Engineer: The target is bacterial methylmalonyl-CoA mutase: MYKKIRVLVGKPGLDGHDRGAKVVAAALRDAGMEVVYTGLHQTCESIVEAAVQEDVDIIGLSILSGAHMTIFSRILKLLKAKKAIDILVIGGGIIPDDDMKRLQRMGVRKLFGPGTPTSEIVDWIKANAGKSKKRPAKKTRRTRRAPKKSTK

The starting minibinder is: DEIEERKKEIIELIRKNQPNYEIESIEVAKGEYGPNGPGYFKTREEAEEQILKLLEEGSKGNYNAFPLYSKESGLYIVFMVKLREKTEEERRQ

The two are predicted to dock like this:
């Protein structure tokens, strides 16, 4: 049995719209994925910390506010700072087409509209997260005091 | 006027991307936002930072916020939007 795909589902700053995220999370679980659900009122920093701590394959964000450029940019920068750019960032919400193009150039791998069938989201994740796990994994050193070490 | 035109743009954006939601109101944000008056900012980045702060501090309701450029002022205006999820009956229609 190969390793299950692990997806973090994050809802930065969105309280009244968690029904859609729960539906997506359930569909991902029904498809055999492990879902890490971080809860409400998460900062970009806490989302990235949880993603790294849980060793997820994907961060999925549902953003219905007009702050999507700032949120995604901050997530991507934090992942780079933690040397965790192998974690794919995807999302959805109310995002103008020009902003979608800009976010994808910045490193967001996929953006879905709010009306996207959950089966389409599931299918995309299966096709793309498995590819990121086909390469030999390098072990990372986790101690802050240790100098940078070569791969084991 | 420009404000009403910008509200129409928000309506179309939500209709395209959030067909299961109804807009209850759209207002220019009020209060202590921005150095140029309530809800006005020189850059999109400043407007988005204020929106992020607002959503982190007081997002218990079904409110969203969007920044739109105003040609008349040369500034970004923050619009506050109240949303509700459509009822099952409304979704069938």
């Amino acid at each position: 049995m190969y390793k299950k795909i692990r997806v973090l589902v994050g809802k930065p700053g969105l309280d009244g719209h968690d029904r859609g995220a729960k539906v997506v999370a359930a569909a991902l679980r029904d498809a055999g994925m492990e879902v890490v659900y971080t809860g409400l009122h998460q900062t970009c920093e806490s989302i990235v910390e949880a993603a790294v701590q849980e060793d997820v394959d994907i961060i999925g964000l549902s953003i219905l506010s007009g702050a999507h450029m700032t949120i995604f940019s901050r997530i991507l920068k934090l992942l780079k700072a933690k040397k965790a750019i192998d974690i794919l960032v995807i999302g959805g919400g109310i995002i103008p087409d020009d902003d979608m193009k800009r976010l994808q150039r910045m490193g967001v791998r996929k953006l879905f509209g709010p009306g996207t069938p959950t089966s389409e989201i599931v299918d995309w994740i299966k096709a793309n997260a498995g590819k990121s796990k086909k390469r030999p994994a390098k072990k990372t050193r986790r101690t802050r005091r240790a100098p940078k070490k070569s791969t084991k | 006027d420009e404000i009403e035109e910008r509200k129409k743009e928000i309506i179309e954006l939500i209709r395209k991307n959030q067909p299961n939601y109804e807009i209850e109101s759209i207002e220019v944000a009020k209060g202590e936002y921005g150095p140029n008056g309530p809800g006005y900012f020189k850059t999109r980045e400043e407007a988005e930072e204020q929106i992020l702060k607002l959503l982190e501090e007081g997002s218990k309701g079904n409110y969203n916020a969007f920044p739109l450029y105003s040609k008349e002022s040369g500034l970004y205006i923050v619009f506050m939007v109240k949303l509700r999820e459509k009822t099952e009956e409304e979704r069938r229609q």

Analyst: All structures and binding outcomes here are computed predictions, not measurements.

Engineer: What do the binder mutations Arg44Tyr, Phe66Val and Pro67Gly do?

Analyst: Arg44, in helix 2, forms a salt bridge with target Asp99. In strand 2, Phe66 and Pro67 touch target Gly66, with Phe66 also reaching Ile94. Computed binding falls sharply, leaving no reliable placement. Lost charge pairing, reduced packing or a looser backbone could each contribute.

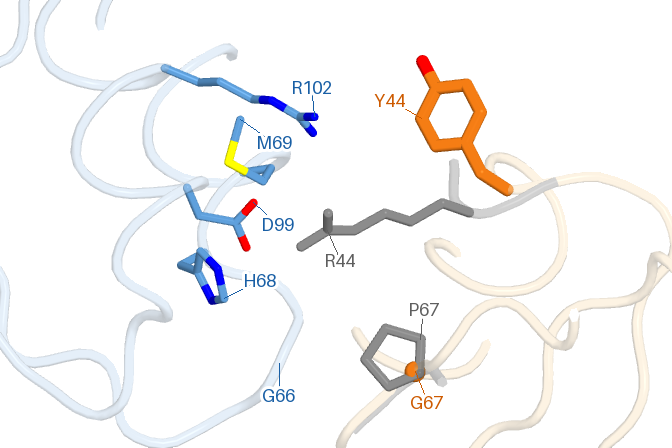
Arg44Tyr and Pro67Gly are overlaid on the earlier pose, with old side chains gray, new ones orange, and target residues, including Gly66 and Asp99, blue. Here and below, any dashes link polar atoms that lie close in one sampled model; the text counts only contacts that most of the models share.

Engineer: What about Glu48Gln?

Analyst: Glu48, in helix 2, touches target Ala67 and Met69 and hydrogen-bonds to Thr70's side chain and backbone. The variant is predicted to bind far worse, with an uncertain pose. Glutamine is similar in size but neutral, suggesting that those bonds favor a carboxylate's two accepting oxygens.

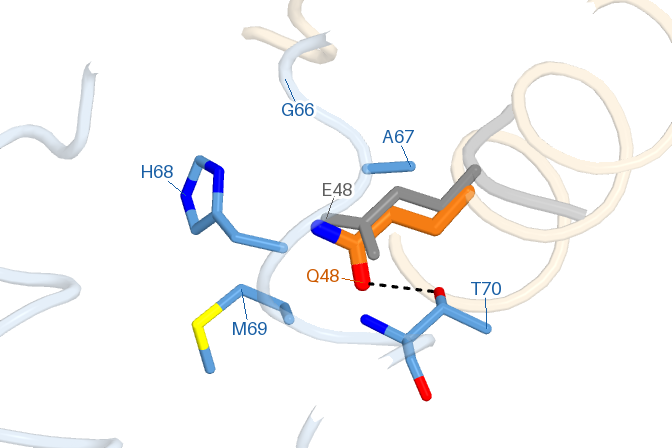
Glu48Gln is shown beside target Ala67, Met69 and Thr70.

Engineer: And Asn17Tyr, Leu52Gln and Glu85Asp?

Analyst: Asn17, in helix 1, meets target Ile94 and Pro114; Leu52, in helix 2, meets target Ala67 and Ile71. Glu85, in strand 3, has no steady partner. This variant underperforms in silico and cannot be placed reliably. Tyrosine may crowd its site, or glutamine may suit leucine's nonpolar patch poorly.

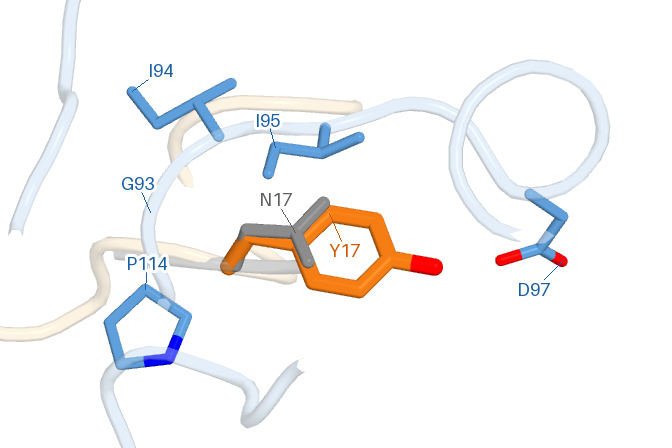
Asn17Tyr is overlaid on the earlier pose near target Ile94 and Pro114.

Engineer: How do Gln18Val and Gly39Ser fare?

Analyst: Both sit in loops, Gln18 against target Leu64 and Ile94, Gly39 without a steady contact. The pair is predicted to boost binding, and this variant becomes the template for further mutations. Val18 touches target Leu64, Ser39 stays unengaged, and binder Leu55 gains target Gly13. A compact hydrophobic residue may suit Leu64, though neither mutation is tested alone.

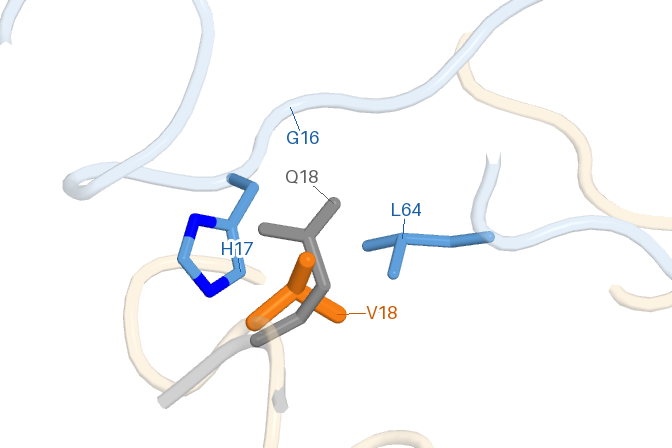
Gln18Val appears near target His17 and Leu64, with the old binder overlaid on the new pose.

Engineer: What happens with Ala65Thr?

Analyst: Ala65, in strand 2, shares a backbone hydrogen bond with target Gly66. The mutation is expected to reduce affinity greatly. No dependable pose emerges, perhaps because branched threonine cannot fit where the backbones approach so closely.

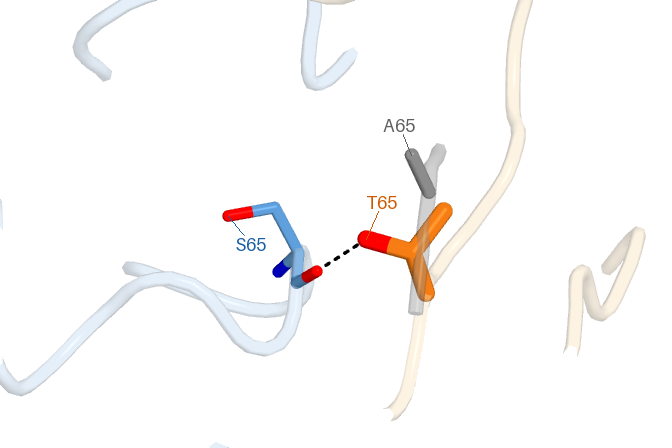
Ala65Thr is shown beside target Ser65.

Engineer: What about Asn20Arg, Tyr21Thr and Phe66Gln?

Analyst: Loop residue Asn20 has no steady partner, Tyr21 in strand 1 grazes target Gly16 and His17, and Phe66 covers target Leu64, Ser65 and Gly66. Computed binding drops steeply, and placement becomes uncertain. Removing two aromatic rings plausibly costs packing, but the three effects cannot be separated.

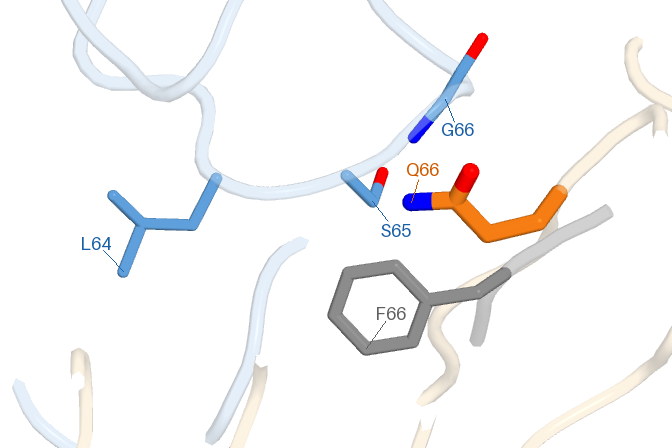
Phe66Gln is shown with target Leu64, Ser65 and Gly66.

Engineer: And Asn17Thr alone?

Analyst: Asn17 still lies against target Ile94 and Pro114. The variant outperforms the template in silico and replaces it. Thr17 keeps Ile94, which binder Ile14 now also touches. Binder Leu13 and Lys16 recover their starting contacts with target Pro96 and Asp97, respectively. Small, methyl-bearing threonine may seat helix 1 on this nonpolar patch better than asparagine or bulky tyrosine.

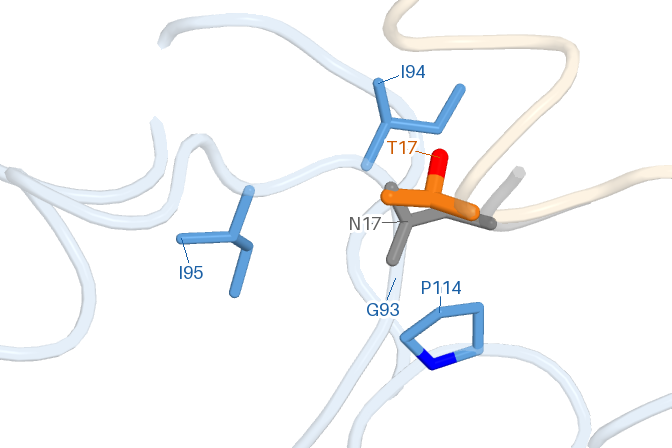
Asn17Thr appears near target Ile94 and Pro114, with the old binder overlaid on the new pose.

Engineer: What comes of Glu48Ser with Arg91Asp?

Analyst: Glu48 hydrogen-bonds to target Met69 and Thr70, while Arg91, in helix 3, sits near the target's similarly charged Arg19. Together the mutations are predicted to diminish binding. Asp91 has no steady partner, Ser48 only brushes the target, and binder Arg44 loses a hydrogen bond to target His68. Serine is probably too short to replace glutamate, outweighing any relief of repulsion.

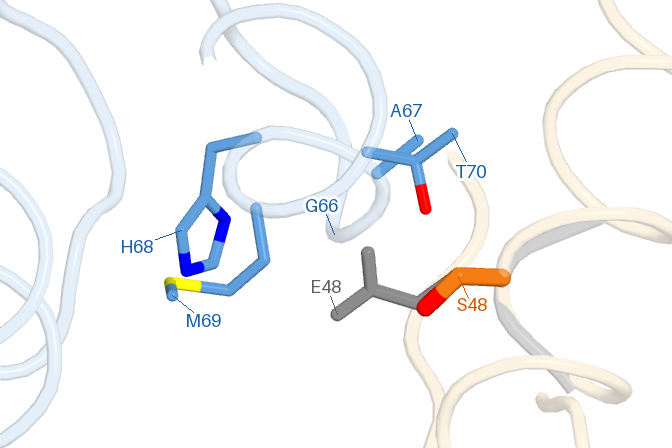
Glu48Ser is shown with target Gly66, Ala67 and Thr70.

Engineer: How about Leu55Ile and Leu83Met?

Analyst: Leu55, in helix 2, contacts target Gly13, Leu14 and Ser65; Leu83, in strand 3, skims target His17 and Ile94. Computed binding is essentially unchanged, so the template stays. Ile55 retains Gly13 and Leu14, and Met83 rests against Ile94. Both swaps preserve hydrophobic character, which may explain the tolerance.

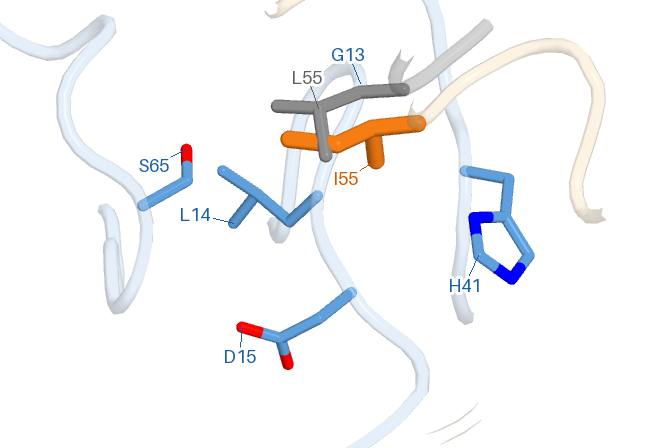
Leu55Ile is shown near target Gly13, Leu14 and Ser65.

Engineer: What do Glu49Arg and Phe66His do?

Analyst: Glu49, in helix 2, pairs with target Arg74, and Phe66 touches target Ser65, Gly66 and Ile94. This variant is predicted to bind much worse. Arg49 loses the salt bridge, His66 shifts to target Ile94 and Pro96, and binder Lys16 loses target Asp97. Charge reversal beside Arg74 and a more polar ring could both be responsible.

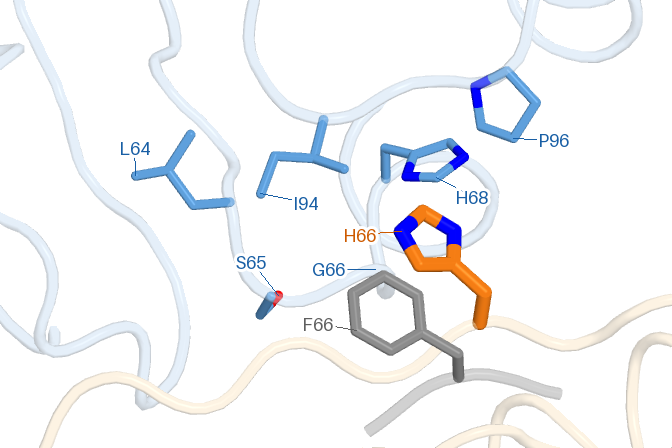
Phe66His is shown with target Gly66, Ile94 and Pro96.

Engineer: And Glu48Val with Arg91Trp?

Analyst: The template has Glu48 bonded to target Met69 and Thr70, and Arg91 near target Arg19. Computed binding goes down. Val48 touches target Ala67 and Thr70 without hydrogen bonds, Trp91 finds no steady partner, and binder Arg44 loses target His68 and Asp99. New contacts elsewhere apparently cannot compensate, consistent with a need for glutamate here.

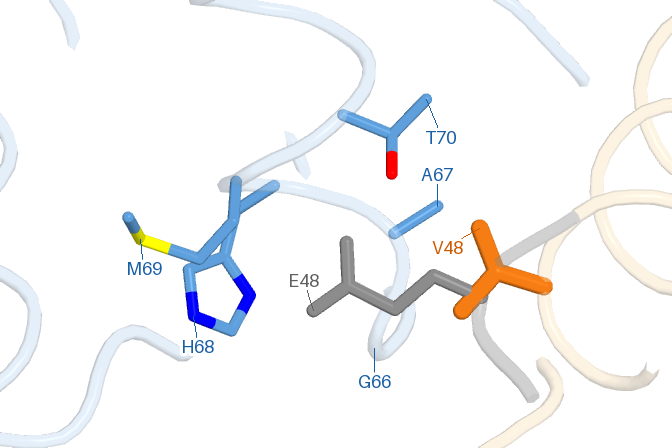
Glu48Val is shown beside target Ala67, Met69 and Thr70.

Engineer: What about Asn20Asp, Asn62Asp and Asn64Ser?

Analyst: In the loops, Asn20 is unengaged and Asn62 touches target His17. Asn64, in strand 2, hydrogen-bonds to the backbone of target Leu64. The combination is expected to enhance affinity and becomes the template. Ser64 keeps that bond, Asp62 only grazes His17, and Asp20 remains unengaged, so the contacts do not explain the gain.

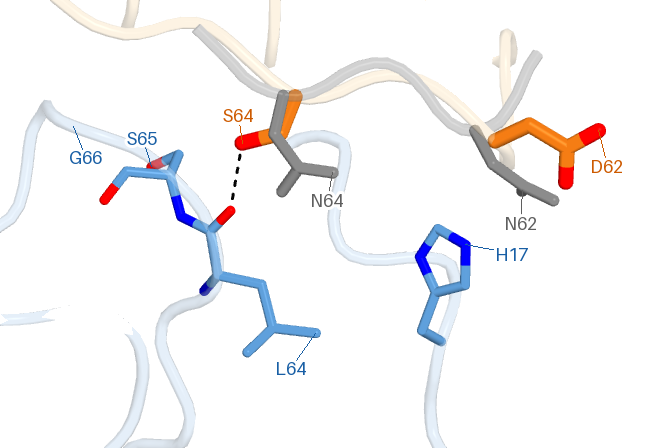
Asn64Ser and Asn62Asp are shown with target His17 and Leu64.

Engineer: How does Glu57Lys fare?

Analyst: Glu57, in helix 2, makes no lasting target contact. The variant underperforms in silico. Lys57 brushes target Leu14, binder Leu55 loses target Gly13, and binder Ala65 switches its backbone bond from target Gly66 to Ser65. That shift may reflect poorer seating.

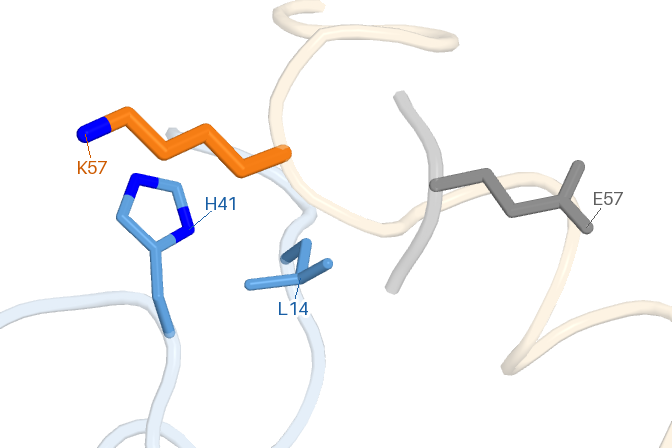
Glu57Lys appears near target Leu14 and His41, with the old binder overlaid on the new pose.

Engineer: And Leu54Gln, Leu55Ile and Glu85Pro?

Analyst: Leu54, in helix 2, has no steady partner, Leu55 meets target Gly13 and Leu14, and Glu85 now touches target His17 and Arg19. These mutations are predicted to diminish binding. Ile55 keeps its partners, but Gln54 and Pro85 have none. Binder Glu49 loses its salt bridge, and Ala65 again switches partners. Since isoleucine was tolerated earlier, glutamine or backbone-constraining proline seems the likelier cause.

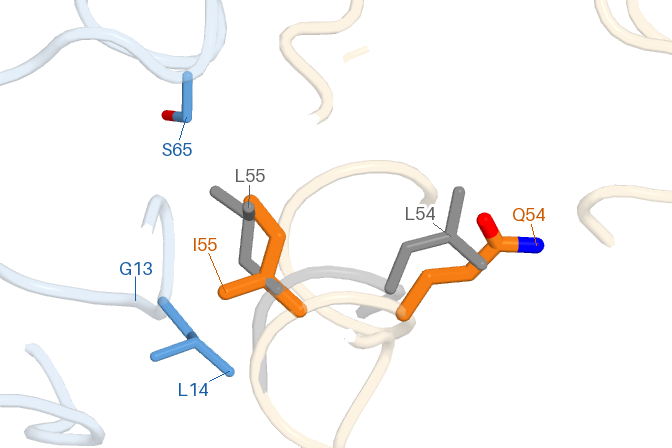
Leu55Ile and Leu54Gln are shown near target Gly13 and Leu14.

Engineer: What happens with Glu57Lys, Gly58Tyr and Leu68Ser?

Analyst: Gly58, in helix 2, lightly touches target Leu14; Glu57 and strand 2's Leu68 lack steady partners. Computed binding goes up, making this the template. None of the new residues steadily contacts the target, though binder Glu56 gains target Leu14 and binder Leu55 loses target Gly13. Glu57Lys alone underperformed, so its companions probably matter, but the contacts leave the reason unclear.

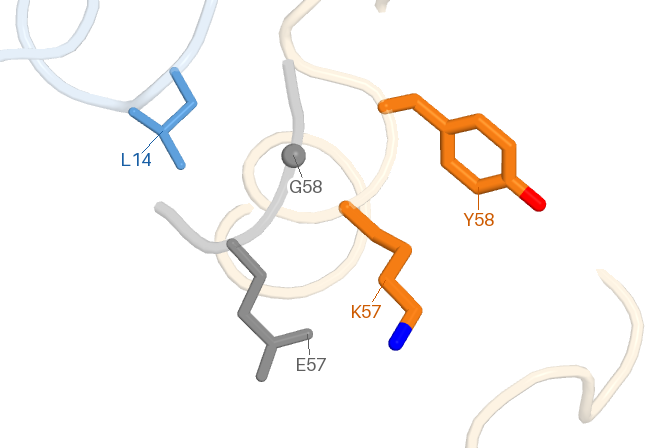
Gly58Tyr and Glu57Lys are shown beside target Leu14.

Engineer: Which design is best overall?

Analyst: That last variant, which is predicted to bind far better than the start. It carries Asn17Thr, Gln18Val, Asn20Asp, Gly39Ser, Glu57Lys, Gly58Tyr, Asn62Asp, Asn64Ser and Leu68Ser: DEIEERKKEIIELIRKTVPDYEIESIEVAKGEYGPNGPSYFKTREEAEEQILKLLEKYSKGDYSAFPSYSKESGLYIVFMVKLREKTEEERRQ

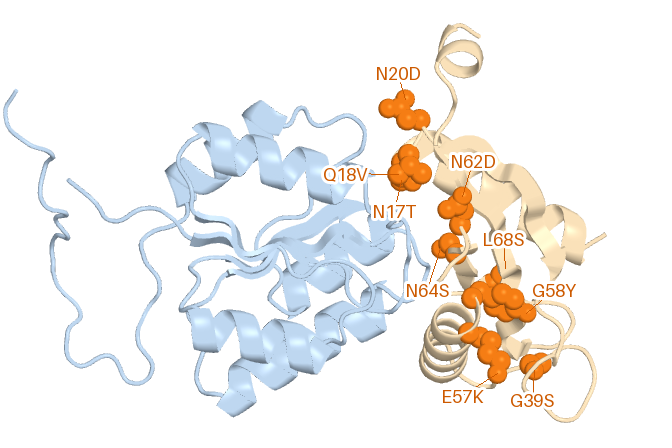
The final complex shows the target in pale blue and the binder in pale orange, with side chains that differ from the start as orange spheres.

Engineer: What does this target want from a binder?

Analyst: The predictions most clearly favor Glu48 for hydrogen bonds to target Thr70, small Ala65 against the backbone of target Gly66, and compact Thr17 beside target Ile94. Less directly, combined mutations support hydrophobic Val18, Leu52 and Phe66, a small polar residue at binder position 64, and salt bridges from Arg44 and Glu49 to target Asp99 and Arg74. The predictions argue against replacing Glu48 or adding a branched side chain at 65 and, more tentatively, against bulk at 17, positive charge at 49 or polar residues at 52 and 66.